# Side-chain replacements in a minibinder against a Prolixibacter lipocalin-like protein

The target was a lipocalin-like protein from Prolixibacter, possibly one domain of it.

Target sequence: MTGRTILLGLLLFIAAQPGCKKNDDLPPEKQILGVWVSTSTEDILDFTDEDTFYKSNKNIHEPYRYQLEKDSIEIQYVGESFIAVPPTKHKYTISGSRLTIDFASKHCFGFPTELLTFVKR

The site comprised strand residues I60, E62 and Y77 and two loop segments, G79 to P86 and H107 to T113, which combined exposed hydrophobic groups with the acidic E62 and E80. The binder was a helical, 90-residue minibinder.

Starting sequence: SERERLIEEAEKILIWYMAVAILGKEPGEITPKELRKAAKKARKLLKEIKKDKEYRKEFKKIIAEAKEATEAAEKMFEAVKPLVEEARKQ

Computed backbone of the complex, before any changes:
């Protein structure tokens, strides 16, 4: 009489945590929104909407326009209205709380020429 | 008009190229404050360049042949590069 209930109870509760990754299933355009902190510089990127992010650190707060494509991000500095800084395209990856942007293969105004990694705040 | 918008955009891109050349720094090393200062110098220099009839004629030719503003700006920059180098030495 004793074994029937215990056996069934033990089999039912394999705690595979449900995927609690908050943003992993979202399209990149939604995943990128919010605040990202550089792992190698003092820079913070704040993606405030679908076409604008702000780069800040202790001394600056500068606007950029961006456009996501499948495997690349187009970025343009827009902090001065009488200058047009040409936009540049960079390979990027976004997964979970990690964003990488390849500034090493092409110069982008305001960014060092390196592969940069950012972590979601 | 379409041509007037092309000219406007090409000149903004040209000011960017001239400012970078005046500073003599990689774009990633330039601060927004440095860019603002150099761009003001570049804008002033471009205004003086455009007083010269031969440069105005050359810019018109470049604009007429260009497919987009970036192409025009690159060619205009090559045309004024000696004057920008002279200004950098100041």

Each candidate was made from, and compared with, the best design so far, termed the reference. All structures and binding outcomes were computed predictions, not assay results.

## E26->D, K60->E and F77->L

The complex bearing these replacements was predicted to be tighter than the starting one. In the binder's loop, E26 had hydrogen-bonded to target H107, whereas the shorter D26 packed against it. Binder positions 60 (helix 3) and 77 (helix 4) made no persistent contact before or after. The gain could not be apportioned, and all three were retained.

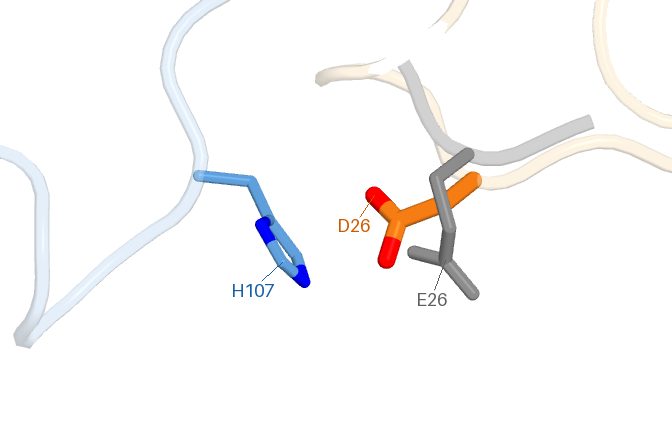
E26->D beside target H107, with the old side chain gray, the new orange and target residues blue. These views use one predicted model apiece and draw its polar contacts as dashes; only those that persist from model to model count as bonds in the text.

## L35->E, A39->P and R43->A

Grafting these into helix 2 loosened the predicted grip. Binder L35 had packed against target Y77, I83 and F109, and binder A39 and R43 against target F82. These contacts vanished and the pose changed, plausibly because glutamate suits a hydrophobic patch poorly and proline disrupts helices.

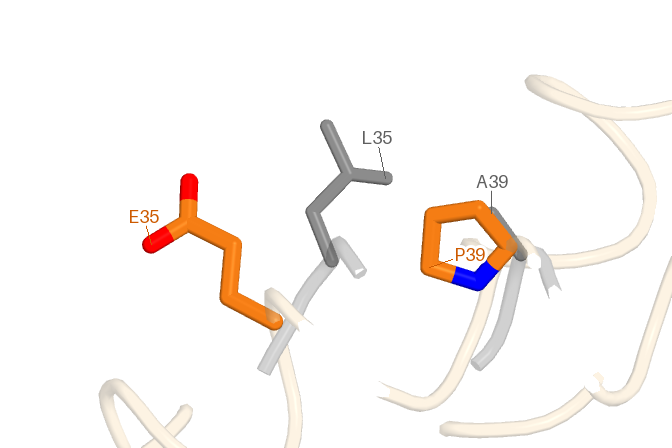
L35->E and A39->P, with the old binder overlaid on the new pose.

## W16->Y and P82->D

The prediction for this pair was greatly enhanced binding. In helix 1, W16 had contacted target V85, P86 and F109; Y16 exchanged F109 for I83. Binder I13 gained target A84 and P86, and binder Y17 gained P86, suggesting that the smaller ring let the helix settle closer. Binder position 82 (helix 4) remained without stable contacts. Both replacements entered the reference.

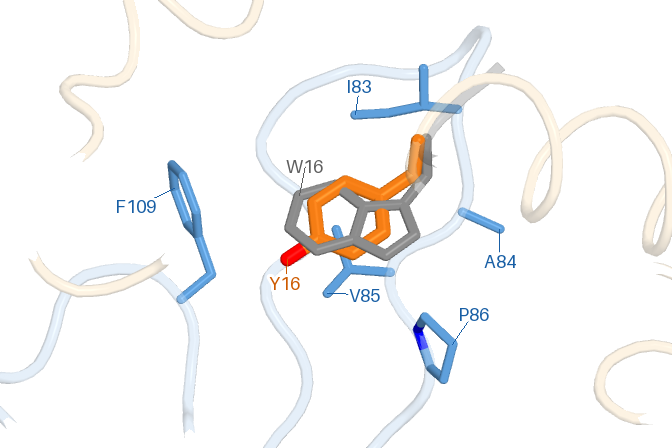
W16->Y with target I83, V85, P86 and F109.

## D26->S, T31->M and R36->Y

This candidate was predicted to underperform the reference. There, binder D26 hydrogen-bonded to target H107, which S26 only grazed. Loop position 31 stayed peripheral. In helix 2, Y36 packed against target E80 and F82 but lacked arginine's salt bridge to E80. The added packing may not have repaid the lost polar bonds.

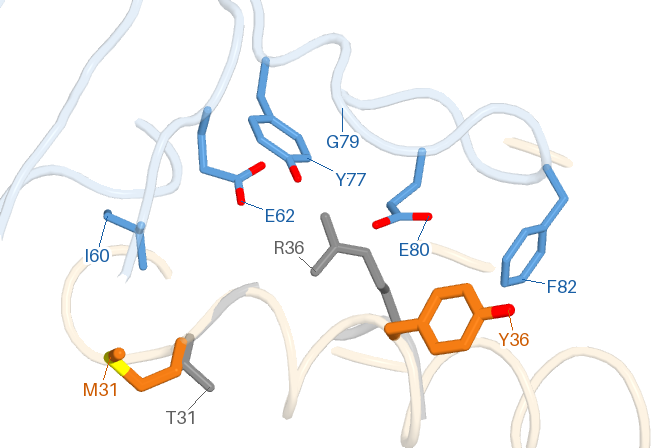
R36->Y and T31->M with target I60, E62, E80 and F82.

## Y16->W, P27->E and P32->K

These replacements were computed to be unfavorable. Binder W16 reached target F109 instead of P86, and loop residue E27 lost proline's backbone hydrogen bond to target G110. In helix 2, K32 formed salt bridges with target E62 and E80, but these evidently did not compensate; binder L35 also lost target Y77.

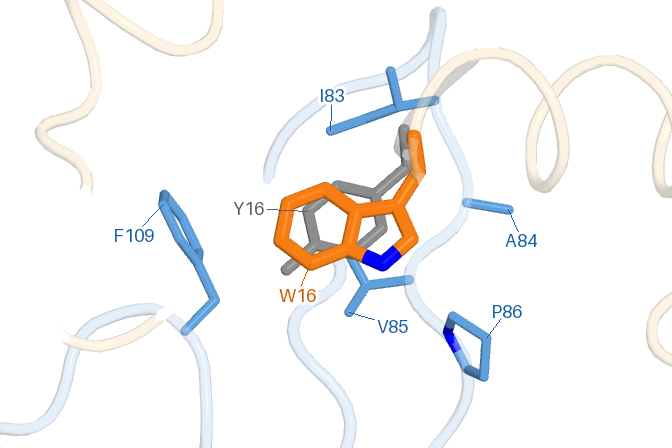
Y16->W with target I83, V85, P86 and F109.

## Y16->F

The complex bearing this replacement alone was predicted to be looser. Binder F16 kept tyrosine's contacts with target I83, V85 and P86, although others lapsed, including the backbone bond between binder P27 and target G110. The hydroxyl therefore appeared to matter, but no hydrogen bond from it was seen to explain why.

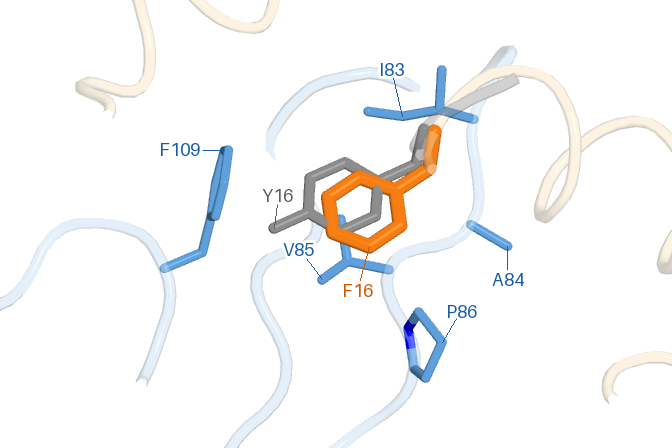
Y16->F with target I83, V85 and P86.

## K12->N, G28->S and K37->E

Introducing these greatly loosened the modelled grip. In helix 1, K12 had lain along target F82, I83 and A84 and hydrogen-bonded to the S81 and A84 backbones; the shorter N12 merely brushed A84. Binder S28 gained target F111 and P112, while binder position 37 had no lasting contact. The pose shifted, and helix 1 lost further packing on target I83 and A84, suggesting that lysine had anchored it.

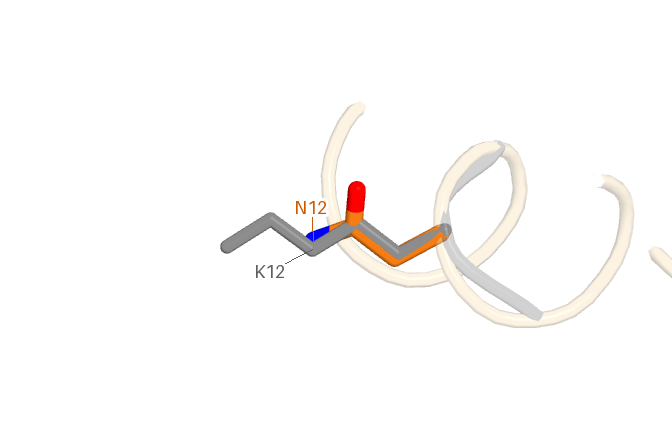
K12->N, with the old binder overlaid on the new pose.

## A39->V

This replacement was predicted to enhance binding. In helix 2, alanine had contacted target F82, whereas valine packed against I83, probably filling the hydrophobic space better. The gain came although binder K12 lost target S81 and F82. V39 was carried forward.

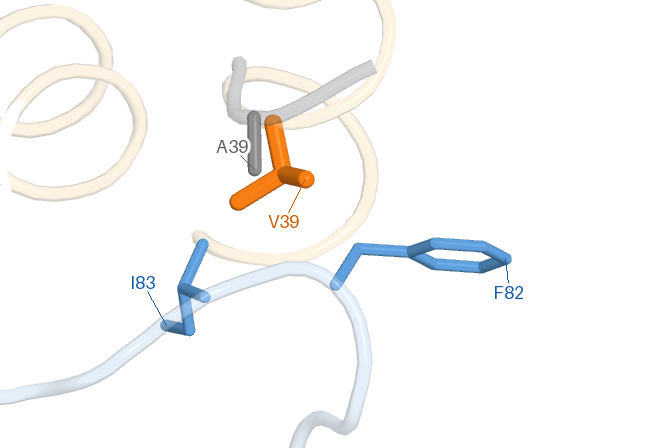
A39->V with target F82 and I83.

## L35->A and R36->E

This pair fell far below the reference in the predictions, and no reliable binding geometry emerged. Binder L35 had covered target Y77, I83 and F109, while binder R36 had formed salt bridges with target E62 and E80 and a hydrogen bond to the G79 backbone. Truncating the leucine and facing acids with an acid were both plausible causes.

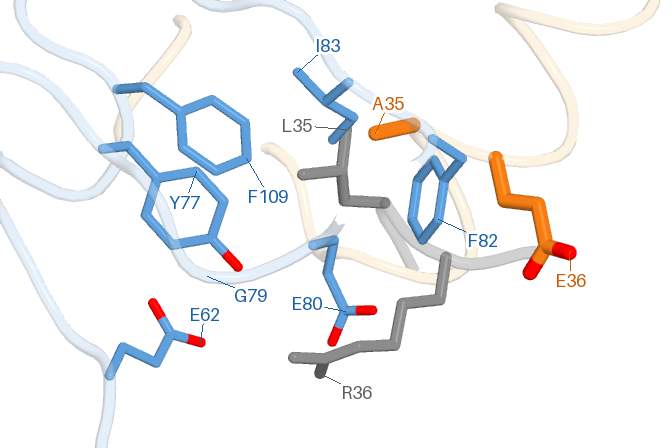
L35->A and R36->E with target E62, Y77, E80, I83 and F109.

## I15->T and L35->F

These replacements were computed to be strongly unfavorable. In helix 1, T15 still met target I83, but offered less nonpolar surface than isoleucine. Binder F35 kept target I83 and F109 and lost Y77. A rigid ring may have fitted this patch less well than leucine, though the two effects were not separated.

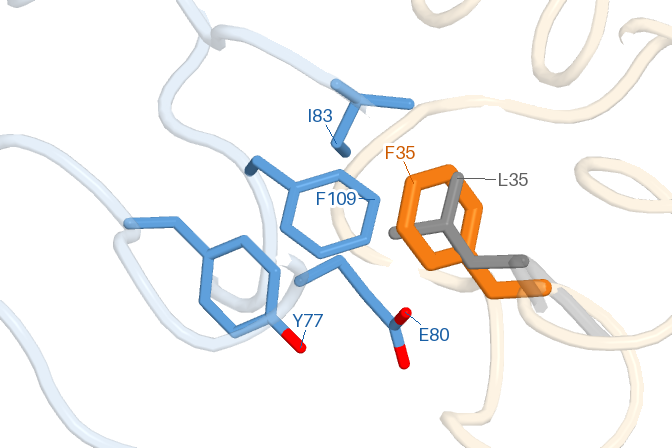
L35->F with target Y77, I83 and F109.

## D26->E, R36->K and R43->Q

The predicted complex was about as tight as the reference's. Binder E26 preserved the hydrogen bond to target H107. Binder K36 lost both salt bridges and only skimmed target E80, and binder Q43 scarcely reached target F82. The arginine contacts thus seemed dispensable in this combination. The reference was kept.

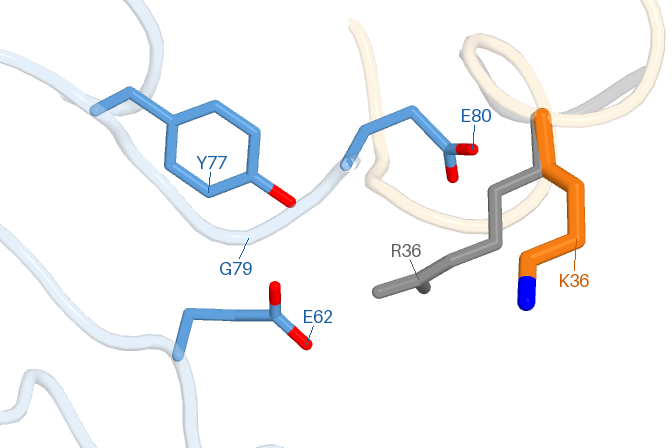
R36->K with target E62, G79 and E80.

## Y16->K, R36->K and R43->Q

Grafting these onto the reference sharply weakened the predicted grip, leaving the binder's placement uncertain. Because the latter two had been tolerated alongside D26->E, Y16->K was the likeliest cause. It put a flexible, charged side chain where a ring had covered target I83, V85 and P86.

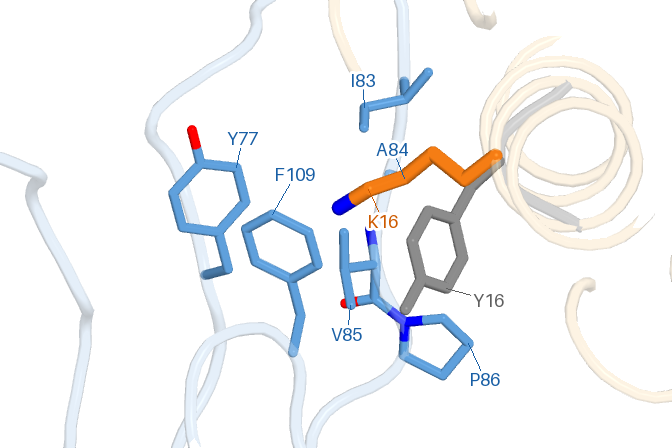
Y16->K overlaid on the earlier pose, with target I83, V85 and P86.

## P27->G and T31->S

The prediction here was greatly reduced binding. Binder P27 had packed against target H107 and bonded to the G110 backbone; G27 did neither, only grazing T113. Binder position 31 lost its marginal contact with target F109. The binder's D26 bond to target H107 and R36 bridge to target E62 also disappeared, consistent with glycine slackening the loop.

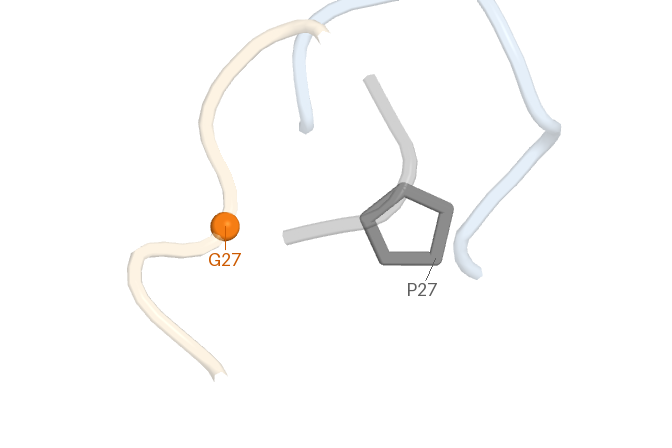
P27->G, with the old binder overlaid on the new pose.

## P32->M and T70->R

This candidate was expected to underperform the reference. Binder M32 traded proline's contacts with target I60 and E62 for Y77, E80, F82 and F109. In helix 4, R70 packed against target P86, which threonine had hardly reached, and bonded to the P87 backbone. However, binder K12 lost its hold on target I83 and A84, so the larger side chains may have displaced helix 1.

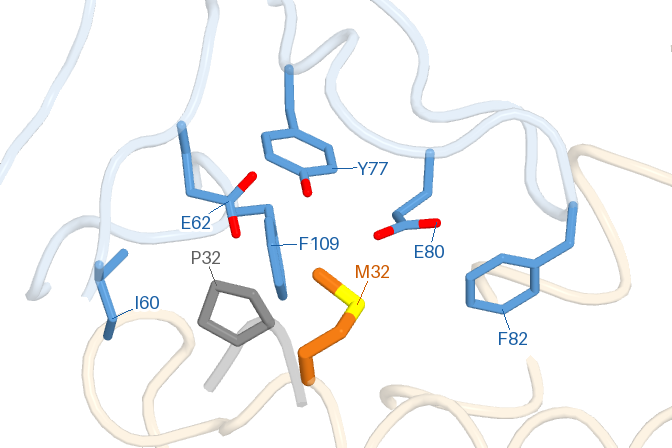
P32->M with target I60, E62, Y77, E80, F82 and F109.

## I13->A, I30->F and T70->V

These replacements were computed to be highly unfavorable. Binder I13 had packed against target A84 and P86, whereas alanine just skirted A84. Binder F30, like isoleucine, met target F109, and binder V70 gained target P86, but the P27 backbone bond to target G110 was lost. Reduced helix 1 packing or a crowded binder loop could have been responsible.

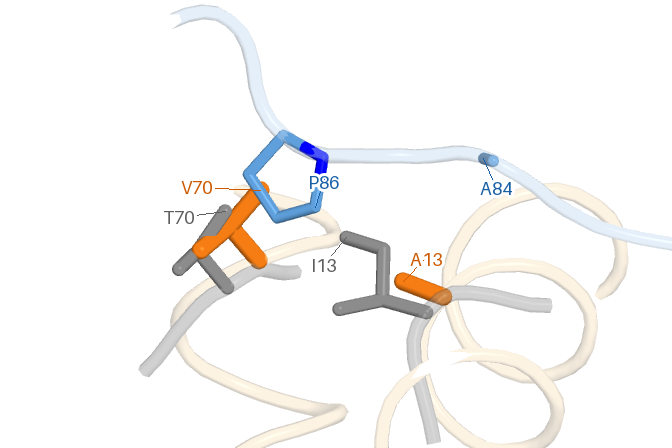
I13->A and T70->V with target A84 and P86.

## P27->L, R36->E and T70->E

The complex bearing these was predicted to be much looser. Binder L27 kept the backbone bond to target G110 but moved from H107 to C108 and F109, and binder D26 lost its bond to H107. Binder E70 packed against target P86. Binder E36 forfeited arginine's bonds to target E62, G79 and E80, again suggesting charge repulsion.

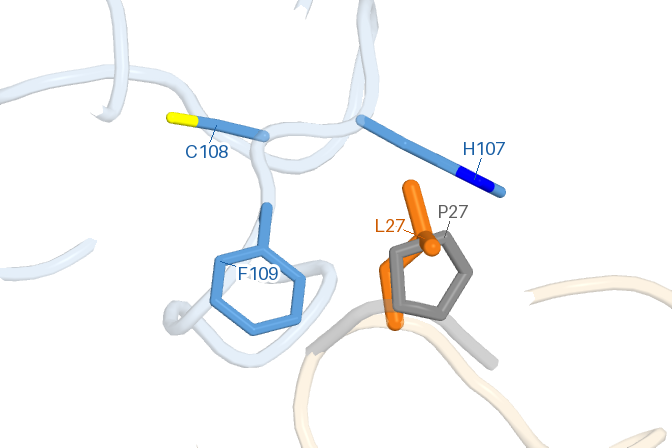
P27->L with target H107, C108 and F109.

## The final design and what the predictions favored

The best design carried W16->Y, E26->D, A39->V, K60->E, F77->L and P82->D. It was predicted to bind far better than the start, with a confidently modelled interface.

Final sequence: SERERLIEEAEKILIYYMAVAILGKDPGEITPKELRKAVKKARKLLKEIKKDKEYRKEFEKIIAEAKEATEAAEKMLEAVKDLVEEARKQ

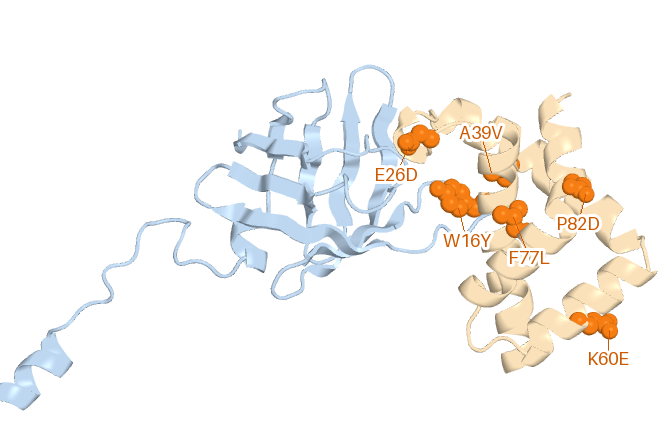
The final complex, with the target pale blue, the binder pale orange and side chains differing from the start as orange spheres.

The predictions favored close hydrophobic coverage of target F82 to P86, Y77 and F109. On the binder, tyrosine at 16 and valine at 39 had the most direct support, each from a single-replacement comparison. Combined replacements suggested keeping K12 against the target's I83 and A84, isoleucines at 13 and 15, and leucine at 35.

Facing target H107 to G110, the models favored an acid at binder position 26, proline at 27 and isoleucine at 30. Near target E62 and E80, they favored proline at 32 and arginine or lysine at 36, although the salt bridges did not appear essential.

Candidates predicted to bind worse included those with charge at binder positions 16 or 35, an acid at 36, proline at 39, or shortened side chains at 12, 13 or 35. New contacts that came at the expense of established packing did not reliably improve predicted binding.